# Side-chain preferences of a nanobody modelled against a bacterial ABM domain

## The starting interface

The starting design is a 112-residue nanobody (VHH) that lies across a largely helical face of a bacterial ABM domain-containing protein. Nothing here is measured in the laboratory: the structures and the effects of all replacements are computed predictions.

Target sequence: MILVSIKIDVRSAKQKELEQTLAALAGRVRKETGCISSAFYREVENENALCVLEEWATQTDLDAHLESDNFRVLRGAVKLLNGPAEMSFHSVSQTQGEEAVEAARERRASGR

Starting design: EVQLVESGGGLVQAGGSLRLSCVASGITRDTLAMAWYRQPPGNERDWVATIIDDDTNYADSVKGRFTVSRDNAKNTLYLQMNSLEPEDTATYYCWDLAYPIWGQGTLVTVSS

The two are predicted to dock like this:
């Protein structure tokens, strides 16, 4: 699984334009093969930050997305707003739910 | 190569209407992702409207007065401008989000 983080610095006057574009793109990206999730968020403590988080099943699926029209439109929208964007790609070897909290408590209690 | 040609500008009285056209050529993708911008005399380019396939979004200053539409058979994007005000005086540009190239624009002058 690949986790993609795209952090976009956009002035508050331009945020509505970008948010509407991201909302439309997210709906389209979620339909792409291998897209587990796609959402965007505002950073509460930094008014100028928008973050896109995406989860992709495989590197092959992500590579196809990165060559897609949806990704080109994202890149164009970011460039048009003249805002810096920072992209990070994380290879995730394991995903756990809340059982990870319980397992950690058990490991510490047993002294292992 | 992508080329964008705007037309339909002119002189109009306040309260009047105009329809601008943007003819796009060289686009090989299926996704429509375009925007209208305007540059008032002596000012920065301002966002007017965006269309991504069937999703349309408008700047607050034009919402309810301007409408974006398309004619896929003619590969043409339209901006219908109603209830024009002197503040709408600008050179209007279309922009392809995937291929960020500006055209020459079309001048709209709204007289009181």
């Amino acid at each position: 699984m690949i986790l993609v983080s795209i952090k976009i610095d956009v002035r508050s006057a331009k945020q509505k334009e970008l948010e509407q574009t991201l909302a439309a793109l997210a709906g389209r990206v979620r339909k792409e093969t291998g897209c587990i999730s796609s959402a965007f968020y505002r950073e509460v403590e930094n008014e100028n930050a928008l973050c896109v988080l995406e989860e992709w099943a495989t590197q092959t699926d992500l590579d196809a997305h990165l060559e897609s029209d949806n990704f080109r439109v994202l890149r164009g929208a970011v460039k048009l707003l003249n805002g810096p964007a920072e992209m990070s790609f994380h290879s995730v070897s394991q995903t756990q739910g809340e059982e990870a909290v319980e397992a950690a408590r058990e490991r510490r209690a047993s002294g292992r | 190569e992508v080329q964008l040609v705007e037309s339909g500008g002119g002189l109009v009285q306040a309260g009047g209407s105009l329809r601008l056209s943007c003819v796009a050529s060289g686009i090989t993708r299926d996704t429509l992702a375009m925007a209208w911008y305007r540059q008032p005399p002596g000012n920065e380019r301002d966002w007017v409207a965006t269309i991504i396939d069937d999703d349309t979004n408008y700047a607050d200053s034009v919402k309810g007065r301007f409408t974006v539409s398309r004619d896929n058979a003619k590969n043409t994007l339209y901006l219908q401008m109603n209830s024009l005000e002197p503040e709408d005086t600008a050179t209007y540009y279309c922009w392809d989000l995937a291929y960020p190239i500006w055209g020459q624009g079309t001048l709209v002058t709204v007289s009181s």

Residues are numbered sequentially along each chain, without an antibody numbering scheme. The binder's CDR1 reaches target Arg28, Asp69 and Val73, while CDR2 runs along Gln20, Thr21, Ala24 and Arg28. In CDR3, Leu97 rests on target Val73 and Trp95 on Leu80. The framework also participates, meeting target Lys16, Glu17 and Leu80.

Each variant is built on and compared with the current lead, the best design up to that point. Replacements always refer to the binder.

## The edges at Arg28 and Lys79

D53G/P100E replaces Asp53 in CDR2, which forms a salt bridge with target Arg28, and Pro100 in CDR3, which only grazes Lys79. For this variant, predicted binding improves, and it becomes the current lead. Gly53 gives up the bridge, but Glu100 lies against target Gly76 and Lys79 and pairs with the lysine's positive charge. The new pair plausibly outweighs the old, although glycine's flexibility could also contribute.

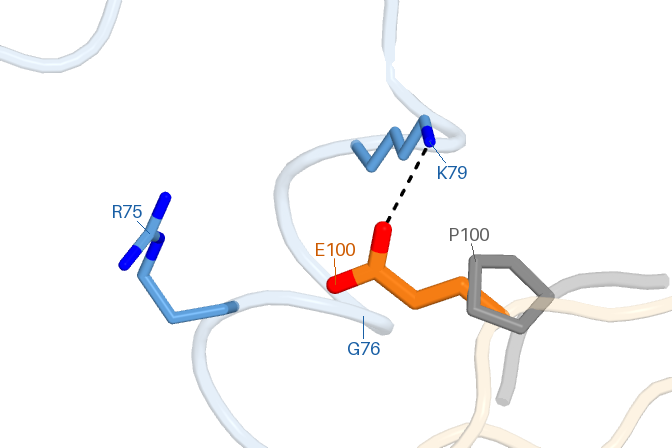
P100E beside target Arg75, Gly76 and Lys79, with the old side chain gray, the new one orange and the target's residues blue. These views use one predicted model apiece and draw its polar contacts as dashes; only those that persist from model to model count as bonds in the text.

## CDR1 and the surface around Asp69

R29L/Y58A alters Arg29, which leans on target Asp69, and Tyr58, a CDR2 residue in faint contact with Gln20. If these replacements are made, the binder is expected to bind far worse. No reliable pose emerges. Leucine is a poor partner for a carboxylate, and losing the tyrosine ring may unsettle the binder itself, but the effects cannot be separated.

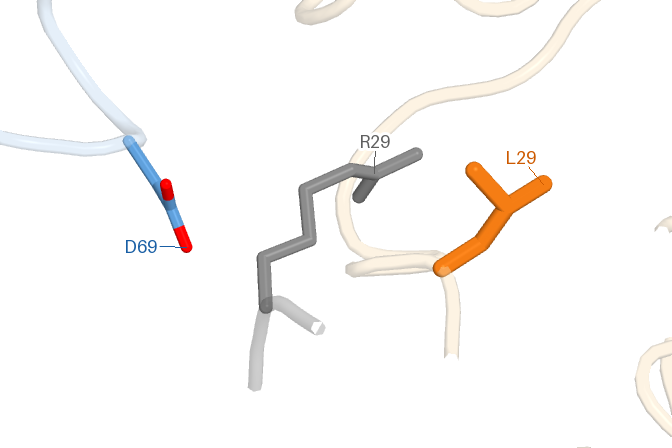
R29L near target Asp69, with the variant laid onto the earlier design's pose.

R29K/A98L changes the same arginine along with Ala98 in CDR3, which brushes target Arg72 and Val73. The computed verdict is neutral, and the lead stands. Lys29 forms a salt bridge with Asp69 but approaches the like charge of Arg72. Leu98 covers Asp69, Arg72 and Val73, with a backbone hydrogen bond to Arg72. Elsewhere, binder Glu44 and Arg45 engage target Arg11 and Lys14, while Glu100 loses its packing on Lys79. Gains and costs may cancel.

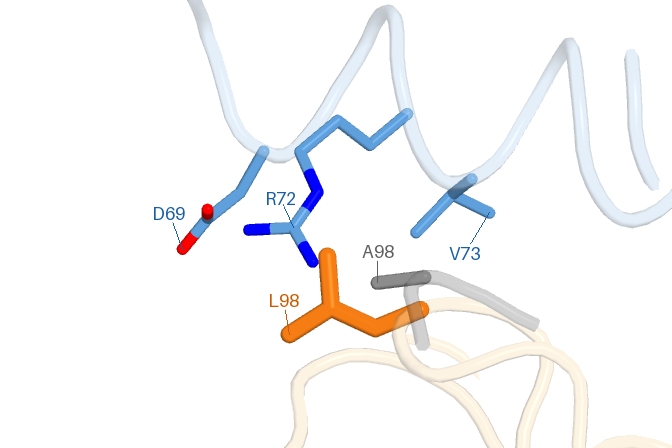
A98L beside target Asp69, Arg72 and Val73.

D30I/A98L combines that leucine with a replacement of Asp30, at the fringe of target Asp69. Against the current lead, this variant is predicted to be much the weaker binder. Its placement is uncertain. Since Leu98 is tolerated in the preceding variant, suspicion falls on Ile30, which may disturb the shape of CDR1.

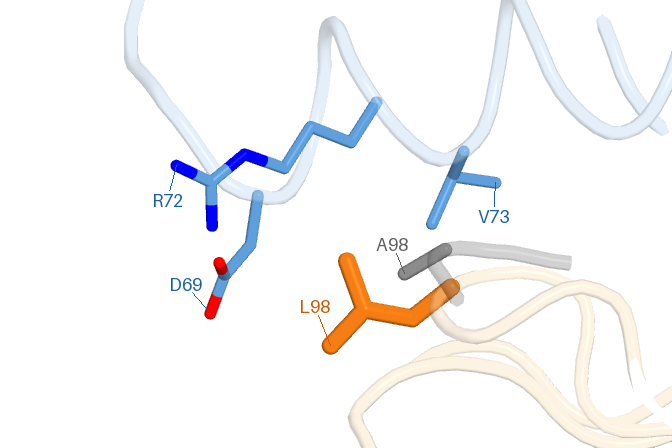
A98L with target Asp69, Arg72 and Val73.

## The Val73 patch and the surrounding loops

T31P/L97D replaces Thr31, hydrogen-bonded to target Arg28, and Leu97, seated on Val73 and Ala77. Modelled binding deteriorates sharply, leaving no dependable pose. Proline lacks the threonine hydroxyl and constrains the backbone, while aspartate brings charge to a nonpolar patch. Either could be responsible.

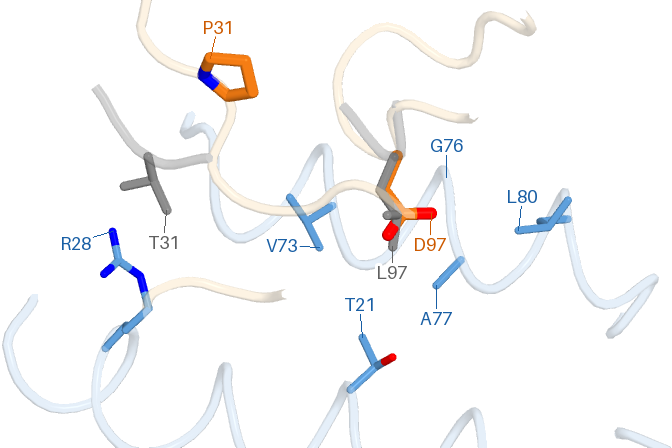
L97D and T31P among target Thr21, Arg28, Val73, Gly76, Ala77 and Leu80.

Y58F/L97K removes the hydroxyl of Tyr58, near target Gln20, and puts lysine in place of the leucine on Val73 and Ala77. With these changes, the binder is expected to bind much worse, and again it cannot be placed with confidence. Phenylalanine is the milder replacement, so the likelier cause is the cost of burying a charge at position 97.

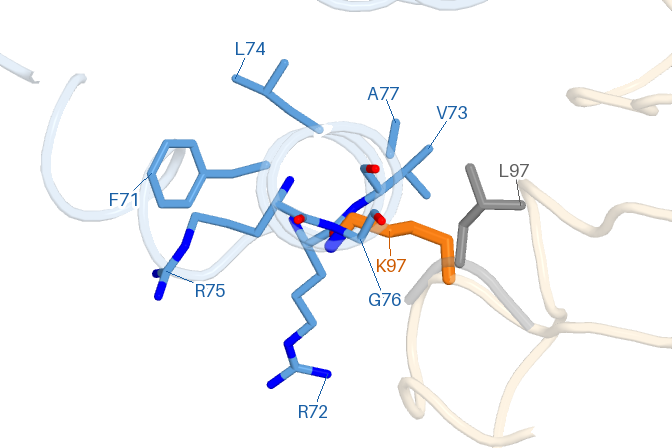
L97K along target Phe71 to Ala77, with the variant laid onto the earlier design's pose.

R29Q/D55E neutralizes the arginine on target Asp69 and lengthens Asp55, which rests on Ala24. The prediction is neither gain nor loss, so the lead is retained. Gln29 scarcely reaches Asp69, Glu55 stays on Ala24, and binder Glu44 pairs with target Arg11. A positive charge at position 29 appears dispensable.

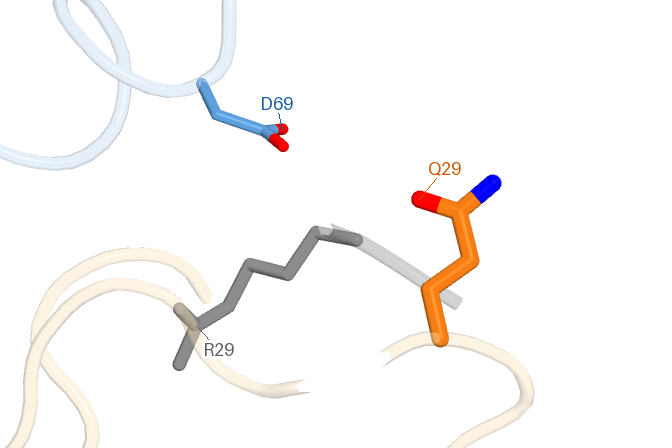
R29Q near target Asp69.

D30E/A33M enlarges two CDR1 residues: Asp30, just touching target Asp69, and Ala33, lying against Val73. Compared with the current lead, this is probably the weaker binder. Glu30 makes no lasting contact, whereas Met33 spreads over Asp69 and Val73. The contacts offer no clear explanation, though crowding or a distorted loop is possible.

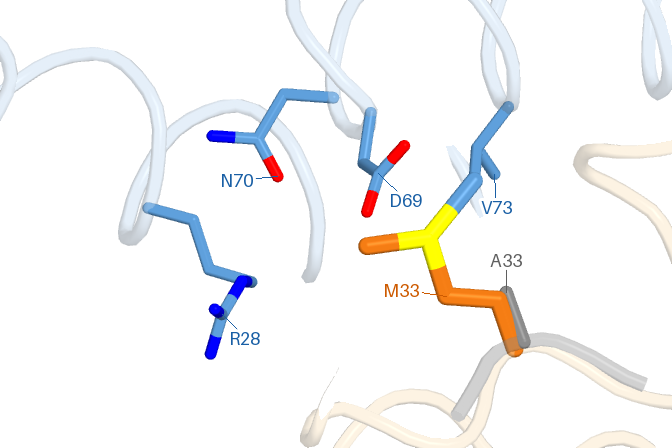
A33M among target Arg28, Asp69, Asn70 and Val73.

## CDR2 at Ala24 and CDR3 across the interface

D55E/L97W replaces the aspartate on target Ala24 and the leucine on Val73 and Ala77. For this variant, predicted binding declines. Glu55 keeps its contact, Trp97 extends to Gly76 and Leu80, and binder Arg29 now meets target Arg72. Because Glu55 is tolerated alongside R29Q, tryptophan is the likelier liability, perhaps too bulky to sit comfortably despite its wider reach.

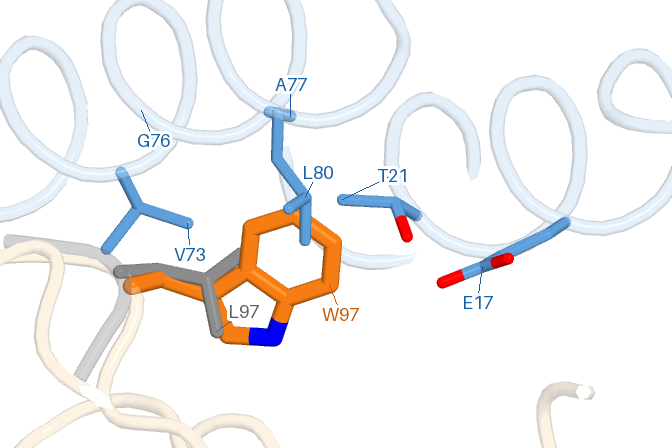
L97W among target Glu17, Thr21, Val73, Gly76, Ala77 and Leu80.

D55P/E100R changes Asp55, on target Ala24, and reverses the charge of Glu100, the partner of Lys79. If both are made, the binder is expected to bind worse. Pro55 loses steady contact. Arg100 still lies on Gly76 and Lys79, but has no salt bridge and sits close to the positive Arg75. Repulsion at this basic edge probably contributes.

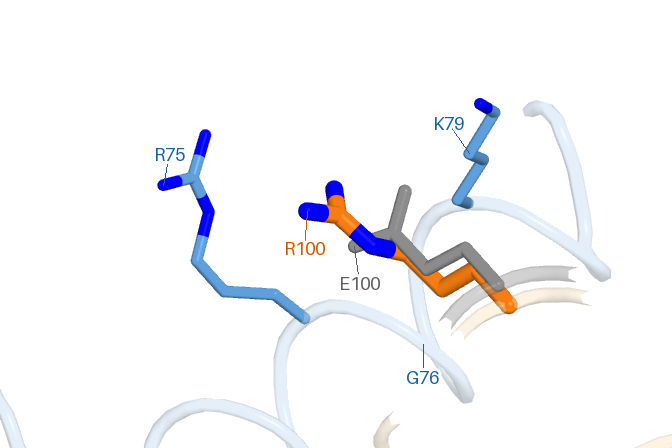
E100R beside target Arg75, Gly76 and Lys79.

T31R/D55W puts large side chains in place of Thr31, bonded to target Arg28, and Asp55, on Ala24. The computed verdict is a loss. Arg31 finds no stable partner, and Trp55 covers Gln20 and Ala24. Binder Ile52 leaves Ala24, Asn57 trades packing on Gln20 for a hydrogen bond, and Leu32 and Trp47 gain contacts with target Asn70 and Glu17. The missing threonine bond and crowding of CDR2 are both plausible causes.

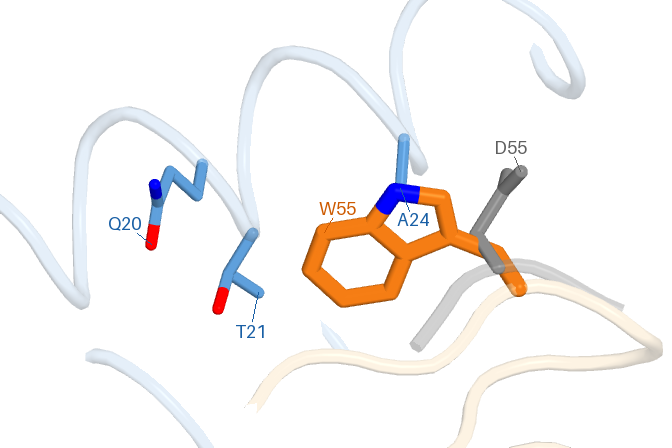
D55W beside target Gln20, Thr21 and Ala24.

D55T/L97Y again replaces the aspartate on target Ala24 and the leucine on Val73 and Ala77. Against the current lead, this variant is predicted to be by far the stronger binder, and it is carried forward as the new lead. Thr55 stays on Ala24, while Tyr97 spans Val73, Ala77 and Leu80. Binder Trp95 additionally meets target Gly76, and Ala98 settles on Arg72. Tyrosine may fill the nonpolar patch without tryptophan's bulk, and compact, uncharged threonine may suit an alanine neighbour. Neither is tested alone, so they share the credit.

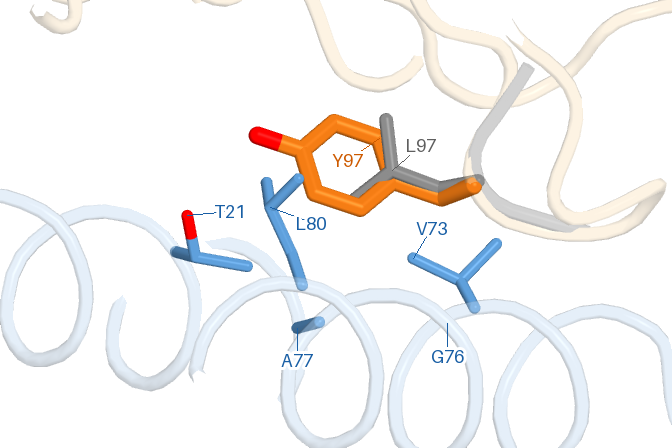
L97Y among target Thr21, Val73, Gly76, Ala77 and Leu80.

## The contacts at Leu80, Arg72 and Gln20

Y58H/W95L replaces Tyr58, marginal to target Gln20, and Trp95, which covers Gly76 and Leu80. Modelled binding deteriorates. His58 has no persistent contact, and Leu95 retains only Leu80. Leucine probably cannot match the broad ring against the helix surface that glycine leaves exposed, although His58 may also matter.

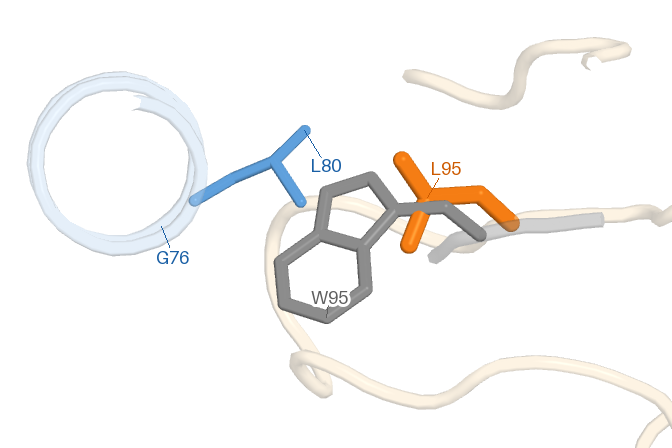
W95L beside target Gly76 and Leu80.

R29K/A33G changes Arg29, now paired with target Asp69 and lying against Arg72, and Ala33, on Val73. With these replacements, the binder is expected to bind about equally well, and the lead stays. Lys29 preserves the salt bridge and remains near Arg72's like charge. Gly33 nearly loses Val73, but binder Ile52 reaches it and Tyr97 adds Gly76, which may compensate.

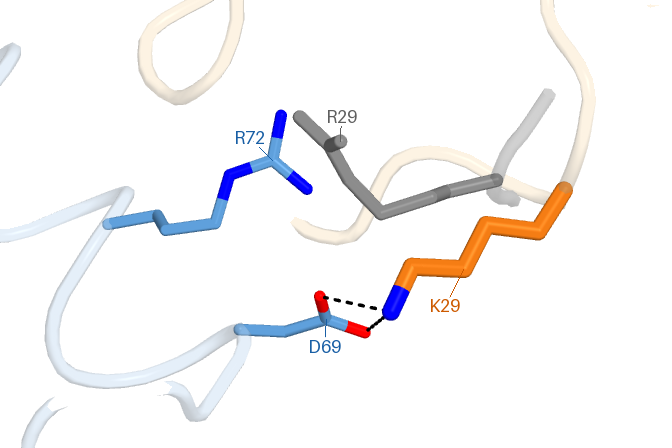
R29K beside target Asp69 and Arg72.

A98G/Y99R alters Ala98, on target Arg72, and Tyr99, which has no steady partner. The predicted effect is neutral, so neither is kept. Gly98 only skims Arg72 and Val73, and Arg99 likewise stays clear of the target. These side chains seem to contribute little.

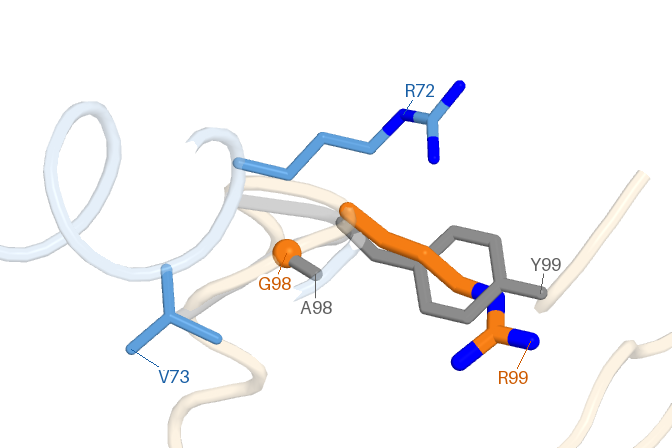
A98G and Y99R near target Arg72 and Val73.

N57S/A98G shortens Asn57, on target Gln20, and Ala98, on Arg72. Relative to the current lead, this is probably an equally good binder, and the lead is unchanged. Ser57 maintains the contact and adds a hydrogen bond to Gln20, while Gly98 hardly meets Arg72. A small polar residue apparently suffices at position 57.

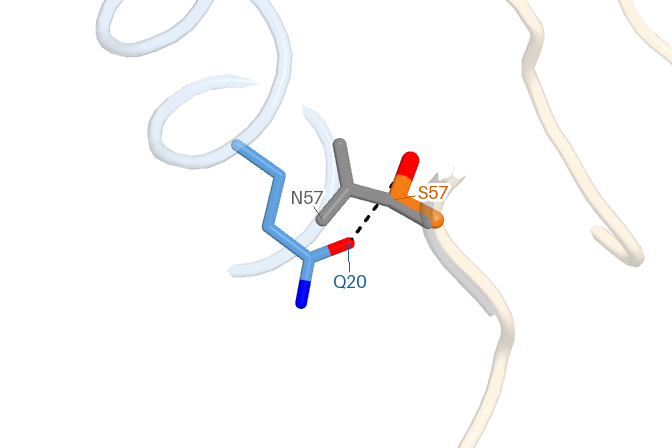
N57S beside target Gln20.

## The interface as a whole

The best design overall is D53G/D55T/L97Y/P100E. It is predicted to bind far better than the starting design, with moderate confidence in the modelled interface.

Final design: EVQLVESGGGLVQAGGSLRLSCVASGITRDTLAMAWYRQPPGNERDWVATIIGDTTNYADSVKGRFTVSRDNAKNTLYLQMNSLEPEDTATYYCWDYAYEIWGQGTLVTVSS

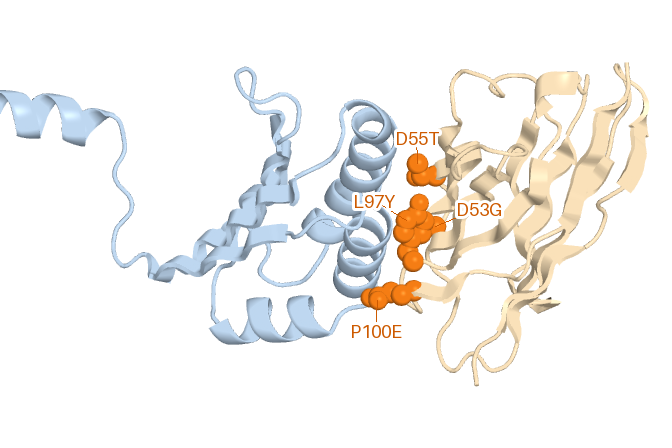
The final complex, with the target pale blue, the binder pale orange and side chains that differ from the start shown as orange spheres.

The predictions favor aromatic cover of the target's Val73, Gly76, Ala77 and Leu80, supplied by binder Tyr97 and Trp95 beside framework Tyr37 and Trp102. They also favor an acidic residue at binder position 100, facing target Lys79, and a compact threonine at 55, beside Ile52 on target Ala24. The framework contacts of Tyr37 and Trp47 with target Glu17, and of Asp60 with Lys16, are present in both the starting and final designs but remain untested.

Elsewhere the binder has latitude: position 29 accepts arginine, lysine or glutamine, 33 alanine or glycine, 57 asparagine or serine, and 98 glycine, alanine or leucine. The predictions argue against charge or tryptophan at 97, positive charge at 100, leucine at 95, methionine at 33, and proline or tryptophan at 55. Asp30, Thr31 and Tyr58 are best retained, since every variant altering them is predicted to bind worse. All these preferences rest on paired replacements, so each assignment to a single position remains an inference.